# Side-chain swaps in a minibinder against a SpoVG family protein

How can a small helical protein grip a surface of strands and loops rich in charged and polar side chains? The site on this target, a SpoVG family protein from Acidobacteriota, presented several arginines alongside glutamates, amides and a tryptophan. Covering polar groups strips away their water, a cost that a binder must repay with well-placed partners and close packing.

Target sequence: MQTTTQGDTLIVKISPNDAGNPPGKLADAELHFAEGPLSGLKMIGFAIWERRGGGGRNVTFPARQYSVNGERRSFALLRPIVDTNAQERVRDLILQAYAVHEAAL

Starting minibinder, 88 residues: SPALEAKVKKVLATNKSADEMFEEIQGLVAQYAGTPEEVKQAYKTVFRVIRKSKNPKARAVKNMNVDEYRAQGATEADIQDALNADDQ

A model of the two together, with the target as the first chain:
């Protein structure tokens, strides 16, 4: 299990998918909050995927599914307010943490 | 990609719940697309397969995939392009 800190406020926890199910999933990831009003809380539900064809890795973000007016919808739990690059920074942080985890094996 | 198309078709051929189908497709997109252009092409493929599916849950799977594509930063124009993409 590997943790990393970026800005000393956010720690990534990696839980490898040792069972291999589903195929292609390398790990689950969590964001643990070390400082501020979210201190002591975590966000779960990130997954790390091996890309087909050797193109590296990707991250899926947590979302909840539910019905709104008879239609099934999916709502991302961690969404940009304005800056669409904000998700990319989180993705990079998680992938960096996974690379560190992998190197320590 | 032909491989992604085949796998999405297999997901939609199952008796799984709409949520399970969506989750499997989400993982497939993550495996086949990393760049913005690859994501755009992946969702064109996903929506083409959904559009042709006779699965009664196809509408729900479509809606959840639109939501996910938007959450990944797709513009409304990108979404409409993917929903209307012709596979002729």
């Amino acid at each position: 299990m590997q943790t990393t800190t970026q800005g000393d406020t956010l720690i990534v926890k990696i839980s490898p998918n040792d069972a291999g199910n589903p195929p292609g999933k390398l790990a689950d990831a969590e964001l643990h909050f070390a400082e501020g009003p979210l201190s002591g809380l975590k966000m779960i539900g990130f997954a790390i995927w091996e890309r087909r064809g050797g193109g590296g890795r990707n991250v899926t973000f947590p979302a909840r599914q539910y019905s709104v007016n008879g239609e099934r919808r999916s709502f991302a739990l961690l969404r940009p307010i304005v800056d669409t690059n904000a998700q990319e920074r989180v993705r990079d942080l998680i992938l960096q943490a996974y690379a560190v985890h992998e190197a320590a094996l | 990609s032909p491989a992604l198309e085949a796998k999405v078709k297999k997901v939609l051929a199952t008796n799984k719940s709409a949520d399970e189908m969506f989750e499997e497709i989400q993982g497939l997109v993550a495996q086949y697309a990393g760049t913005p252009e690859e994501v755009k092409q992946a969702y064109k493929t996903v929506f083409r397969v959904i559009r042709k599916s006779k699965n009664p849950k196809a509408r729900a799977v479509k809606n959840m995939n639109v939501d996910e594509y938007r959450a990944q930063g797709a513009t409304e124009a990108d979404i409409q392009d993917a929903l209307n993409a012709d596979d002729q």

All structures and binding effects described here were computed, not measured. Each mutant was compared with the parent, the best design up to that point.

## Valine in place of Tyr32

With valine in place of Tyr32, the mutant was predicted to bind worse. The tyrosine, on binder helix 2, had rested against target Arg52, whereas valine only grazed Arg51 and Arg52. A short, branched side chain probably could not replace the broad face that a ring offers arginine.

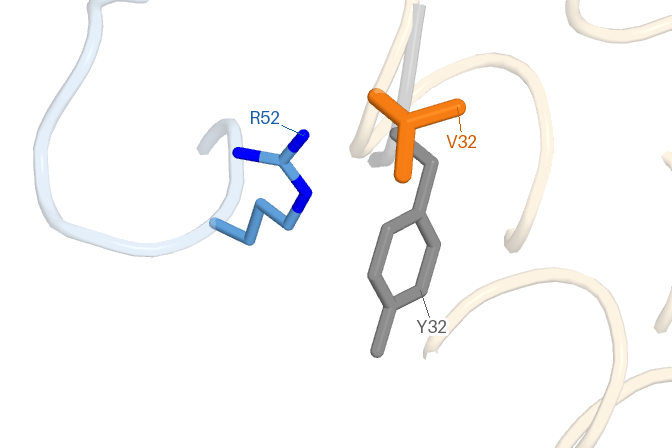
Valine (orange) in place of Tyr32 (gray), with target Arg52 in blue. Only one of the repeated predictions is pictured each time, with dashes for its possible hydrogen bonds; the description keeps to bonds found in a majority of the models.

## Tryptophan in place of Gly27

Tryptophan in place of Gly27 made predicted binding far worse. This helix 2 glycine had lightly brushed target Trp49, and the mutant could not be placed reliably. The helix may have lain too close to the target to admit a large ring.

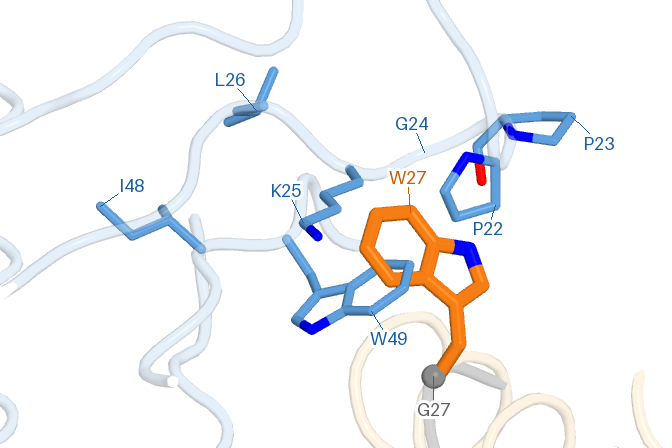
Tryptophan in place of Gly27, laid onto the parent's pose, with target Pro22 through Leu26, Ile48 and Trp49.

## Threonine, leucine and asparagine in place of Asp19, Ala30 and Gln31

A mutant with threonine in place of Asp19, leucine in place of Ala30 and asparagine in place of Gln31 was predicted to bind far worse. In the parent's helix 2, Asp19 had formed a salt bridge with target Arg72, Ala30 had nestled against target Trp49 and Asn58, and Gln31 had hydrogen-bonded to target Arg52. No dependable complex emerged, and no single swap could be blamed.

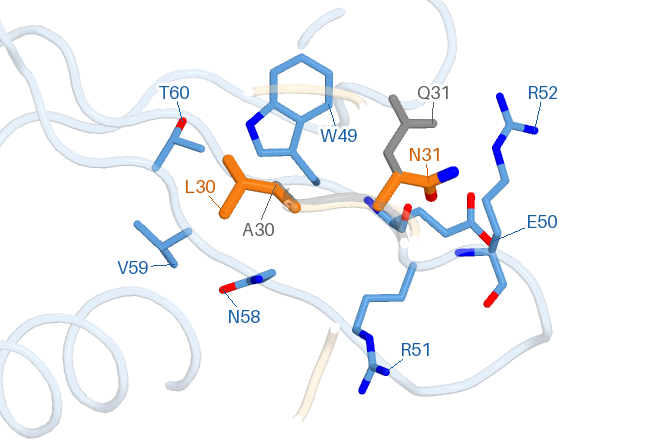
Asparagine in place of Gln31 and leucine in place of Ala30, laid onto the parent's pose near target Trp49, Arg52 and Asn58.

## Aspartate in place of Gln31

Aspartate in place of Gln31 was also predicted to bind far worse. Glutamine had lain against target Trp49 and hydrogen-bonded to Arg52, while the mutant's position was uncertain. An acid might seem suited to nearby arginines, but aspartate was perhaps too short to pack here and too costly to remove from water.

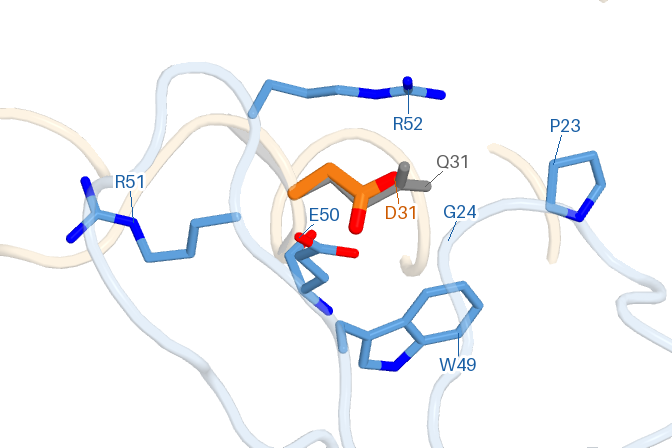
Aspartate in place of Gln31, laid onto the parent's pose near target Trp49, Glu50, Arg51 and Arg52.

## Glutamine in place of Ala60

Predicted binding was worse with glutamine in place of Ala60. The alanine, on helix 4, had touched target Arg72. A longer polar side chain may have crowded that contact, though the model was too uncertain to show it.

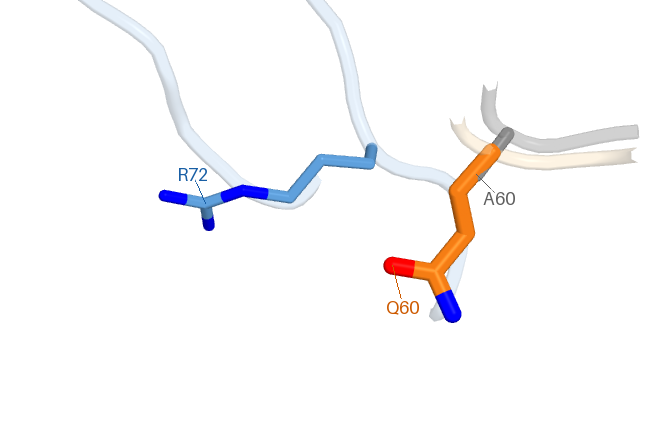
Glutamine in place of Ala60, beside target Arg72.

## Tyrosine in place of Gln31

With tyrosine in place of Gln31, the mutant was predicted to bind better, and it became the parent. Tyrosine lay along target Glu50, Arg51 and Arg52, kept the hydrogen bond between its backbone and that of Arg52, and added a backbone hydrogen bond to Arg51. Binder Glu23 gained contacts with target Pro22 and Trp49 and a salt bridge to Lys25, while binder Gln26 eased away from target Thr60. The broader packing probably outweighed that loss.

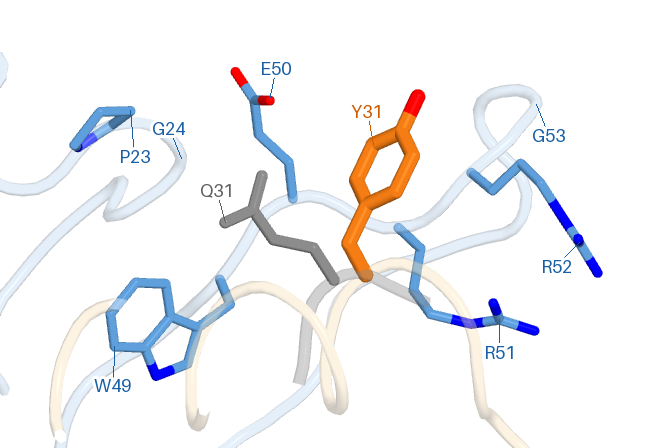
Tyrosine in place of Gln31, with target Trp49, Glu50, Arg51 and Arg52.

## Glutamate, threonine and glutamate in place of Asp19, Phe22 and Tyr32

Glutamate in place of Asp19, threonine in place of Phe22 and glutamate in place of Tyr32 together gave far worse predicted binding. The swaps removed the rings that had met target Ser74 and Arg52 and lengthened the acid paired with target Arg72. The mutant had no trustworthy placement, and their separate effects remained unknown.

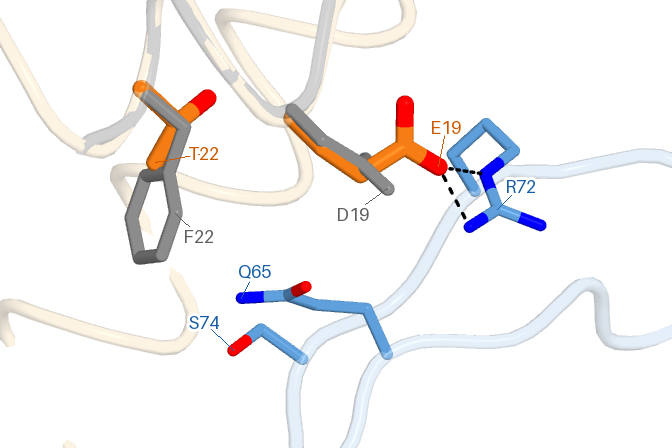
Glutamate in place of Asp19 and threonine in place of Phe22, with target Gln65, Arg72 and Ser74.

## Histidine, tryptophan and serine in place of Ala30, Tyr31 and Asp67

The mutant carrying histidine in place of Ala30, tryptophan in place of Tyr31 and serine in place of Asp67 was predicted to bind far worse. Its binding arrangement was unresolved. Extra bulk near target Trp49 and Arg52 could have been responsible, as could the loss of helix 4's Asp67, which had paired with target Arg73 and hydrogen-bonded to the backbone of Ser74.

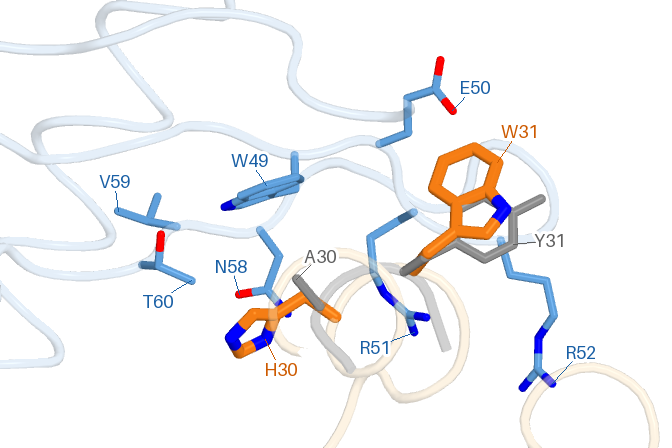
Tryptophan in place of Tyr31 and histidine in place of Ala30, laid onto the parent's pose near target Trp49, Arg52 and Asn58.

## Lysine in place of Gln26

Lysine in place of Gln26 was predicted to bind worse. Where the helix 2 glutamine had only skimmed target Thr60, lysine leaned on it and hydrogen-bonded to the backbone of Phe61. However, binder Glu23 lost its contacts with target Pro22, Lys25 and Trp49. In this parent, the local gain apparently did not cover the cost elsewhere.

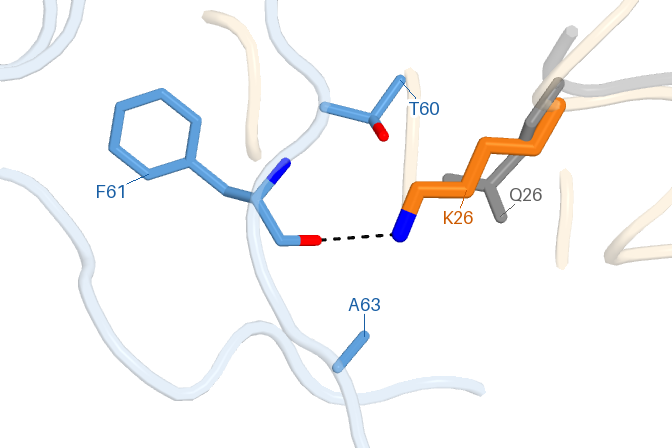
Lysine in place of Gln26, with target Thr60, Phe61 and Ala63.

## Glutamate, methionine and lysine in place of Lys7, Tyr31 and Pro36

Combining glutamate in place of Lys7, methionine in place of Tyr31 and lysine in place of Pro36 gave better predicted binding, and all three were carried forward. On helix 1, Glu7 formed a salt bridge with target Arg52, where lysine had made no lasting contact. Flexible Met31 settled against target Gly24, Trp49 and Arg52, keeping the backbone bond to Arg52, and Lys36 on helix 3 just reached target Thr84 and Asn85.

Binder Gln26 returned to target Thr60, while binder Glu23 gave up its contacts around target Lys25. The new charge pair and the methionine's fit were both plausible contributors, but neither was tested alone.

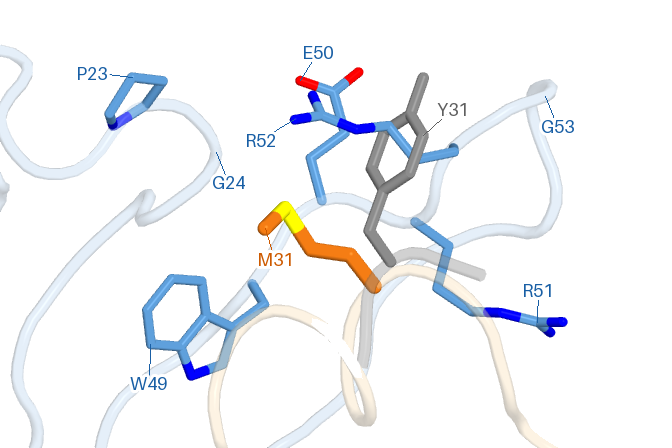
Methionine in place of Tyr31, with target Gly24, Trp49 and Arg52.

## Tyrosine in place of Gln72

Tyrosine in place of the binder's Gln72 led to worse predicted binding. The helix 4 glutamine had made glancing contact with target Gln87, and the ring added only equally faint contacts with target Val59, Thr60 and Arg91. These did not explain the decline.

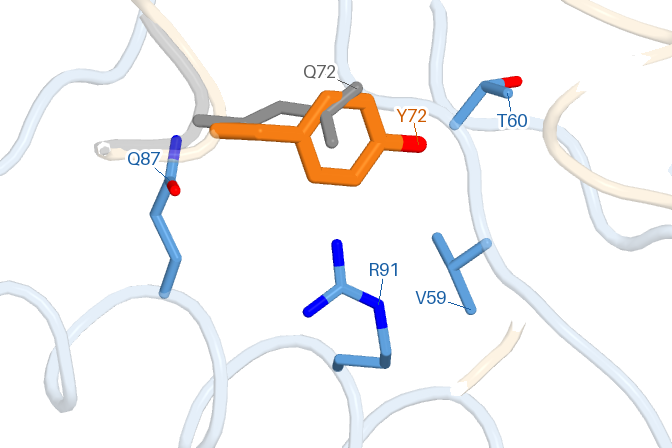
Tyrosine in place of Gln72, with target Val59, Thr60, Gln87 and Arg91.

## Tryptophan in place of Met64

With tryptophan in place of Met64, the mutant was predicted to bind far worse. Like the helix 4 methionine, tryptophan lay against target Gln65, Arg72, Arg73 and Ser74, and it added hydrogen bonds to both arginines' backbones. Binder Ala60 also regained target Arg72, but binder Asp19 and Gln26 lost their packing against target Gln65 and Thr60, respectively. The rigid ring may have propped helix 2 away from the target.

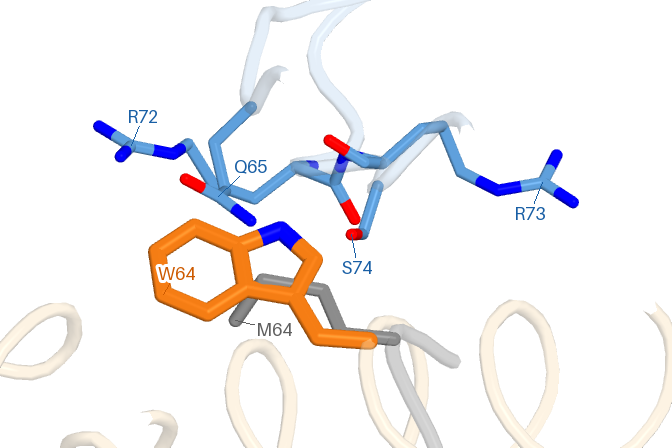
Tryptophan in place of Met64, with target Gln65, Arg72, Arg73 and Ser74.

## Glutamine in place of Asp19

Predicted binding became far worse with glutamine in place of Asp19. Aspartate had touched target Gln65 and formed a salt bridge with Arg72, whereas glutamine offered only a hydrogen bond to Gln65. Although binder Ala60 picked up contact with Arg72, this single swap suggested that the charge pair mattered greatly.

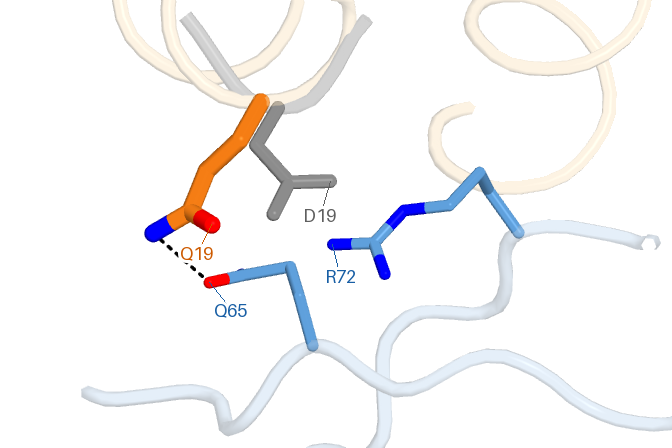
Glutamine in place of Asp19, with target Gln65 and Arg72.

## Arginine in place of Met64

Arginine in place of Met64 was predicted to bind far worse. The methionine had supplied an uncharged surface to target Arg72, Arg73 and their neighbors. No reliable complex was obtained, but repulsion between the new arginine and those two was a likely cause.

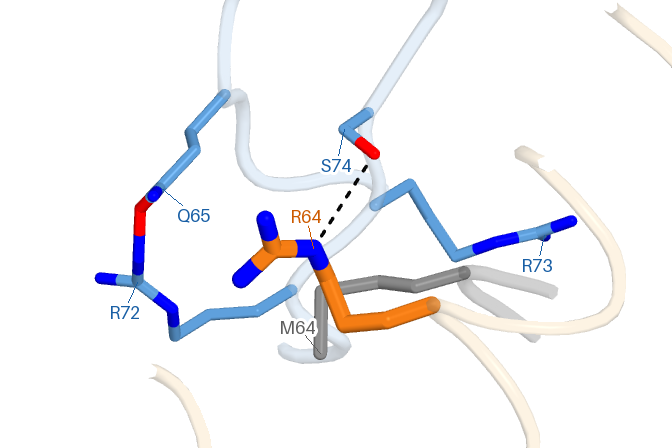
Arginine in place of Met64, with target Gln65, Arg72, Arg73 and Ser74.

## Glutamate in place of Ser1, lysines in place of Gln26 and Arg59

A mutant with glutamate in place of Ser1 and lysines in place of Gln26 and Arg59 was predicted to bind about as well as the parent, which was retained. Binder position 1 made no stable contact either way. Lys26 again reached the backbone of target Phe61, and binder Glu23 hydrogen-bonded to target Gln65. On helix 4, however, Lys59 scarcely met target Glu71, the salt-bridge partner of Arg59. Gain and loss may have canceled.

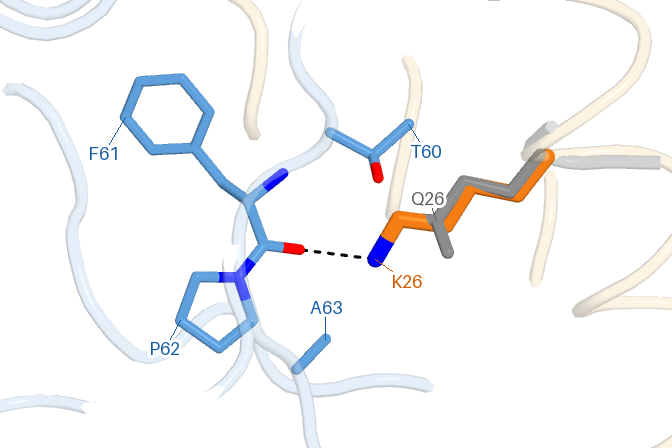
Lysine in place of Gln26, with target Thr60, Phe61, Pro62 and Ala63.

## Asparagine in place of Ala30

Asparagine in place of Ala30 made predicted binding far worse. Alanine had fitted against target Trp49 and Asn58, with its backbone hydrogen-bonded to Asn58. Like the mutants containing leucine or histidine here, this one could not be positioned with confidence, suggesting room for little more than a methyl group.

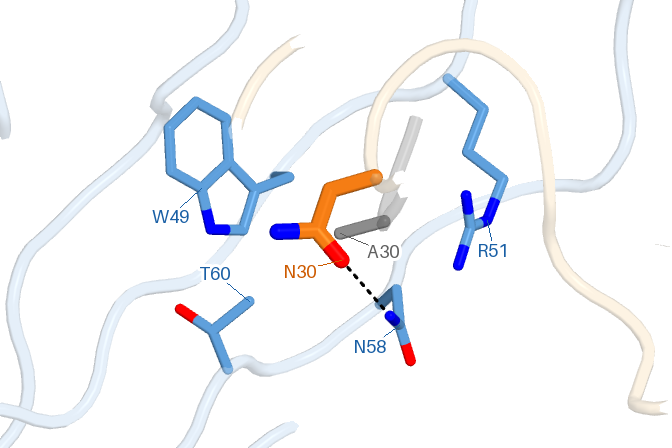
Asparagine in place of Ala30, with target Trp49, Arg51, Asn58 and Thr60.

## Arginine in place of Glu7, methionines in place of Arg59 and Asn63

With arginine in place of Glu7 and methionines in place of Arg59 and Asn63, the mutant was predicted to bind far worse. The salt bridges to target Arg52 and Glu71 vanished, along with the hydrogen bond from binder Asn63 to Glu71. Met63 did rest against target Arg73, apparently a poor return for the combined polar losses.

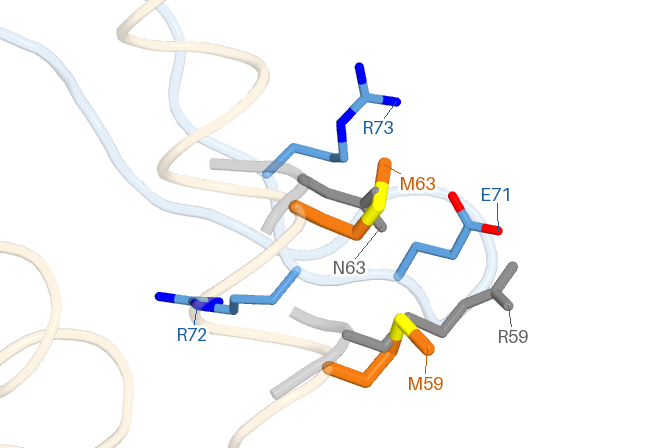
Methionines in place of Asn63 and Arg59, with target Glu71, Arg72 and Arg73.

## Lysine in place of Gln26, in the Met31 parent

On its own, lysine in place of Gln26 was now predicted to bind better, and it was kept. Lysine preserved the contact with target Thr60 and added its hydrogen bond to the backbone of Phe61. Binder Glu23 bonded to target Gln65, and binder Ala60 met target Arg72. Unlike the Tyr31 parent, this one had no Glu23 contacts around target Lys25 to forfeit, which may explain why the same swap fared differently.

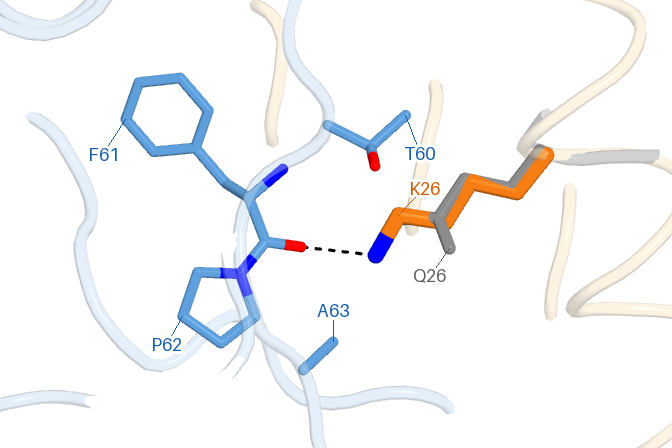
Lysine in place of Gln26, beside target Thr60, Phe61, Pro62 and Ala63.

## What this target wants from a binder

That last mutant was the best overall and was predicted to bind far better than the start. It carried glutamate in place of Lys7, lysine in place of Gln26, methionine in place of Gln31 and lysine in place of Pro36, with Lys36 now hydrogen-bonded to target Asn85.

Final sequence: SPALEAEVKKVLATNKSADEMFEEIKGLVAMYAGTKEEVKQAYKTVFRVIRKSKNPKARAVKNMNVDEYRAQGATEADIQDALNADDQ

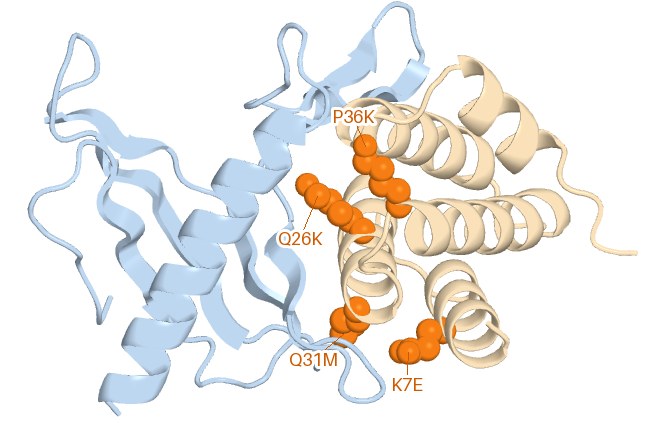
The final complex, with the target pale blue, the binder pale orange and side chains that differ from the start as orange spheres.

Helices 2 and 4 carried most of the interface, and the predictions favored complementary charges across it. Binder Asp19 paired with target Arg72 had the most direct support. Binder Glu7, Asp67 and Arg59 paired with target Arg52, Arg73 and Glu71, respectively, and binder Asn63 also bonded to Glu71, but these were changed only in combinations. The bridge from binder Glu38 to target Arg51 went untested.

For packing, the predictions favored small residues at binder positions 27, 30 and 60, tyrosine at 32 and flexible, uncharged methionine at 64, with Phe22 retained against target Gln65 and Ser74. Binder position 31 suited methionine or tyrosine, both keeping the backbone bond to target Arg52. Lysine at 26 was favored where it cost no existing contacts.

The predictions argued against bulk at the close approaches to target Trp49, positive charge beside the target's arginines, and trading a salt bridge for a neutral contact. They also disfavored new hydrogen bonds that came at the expense of packing elsewhere.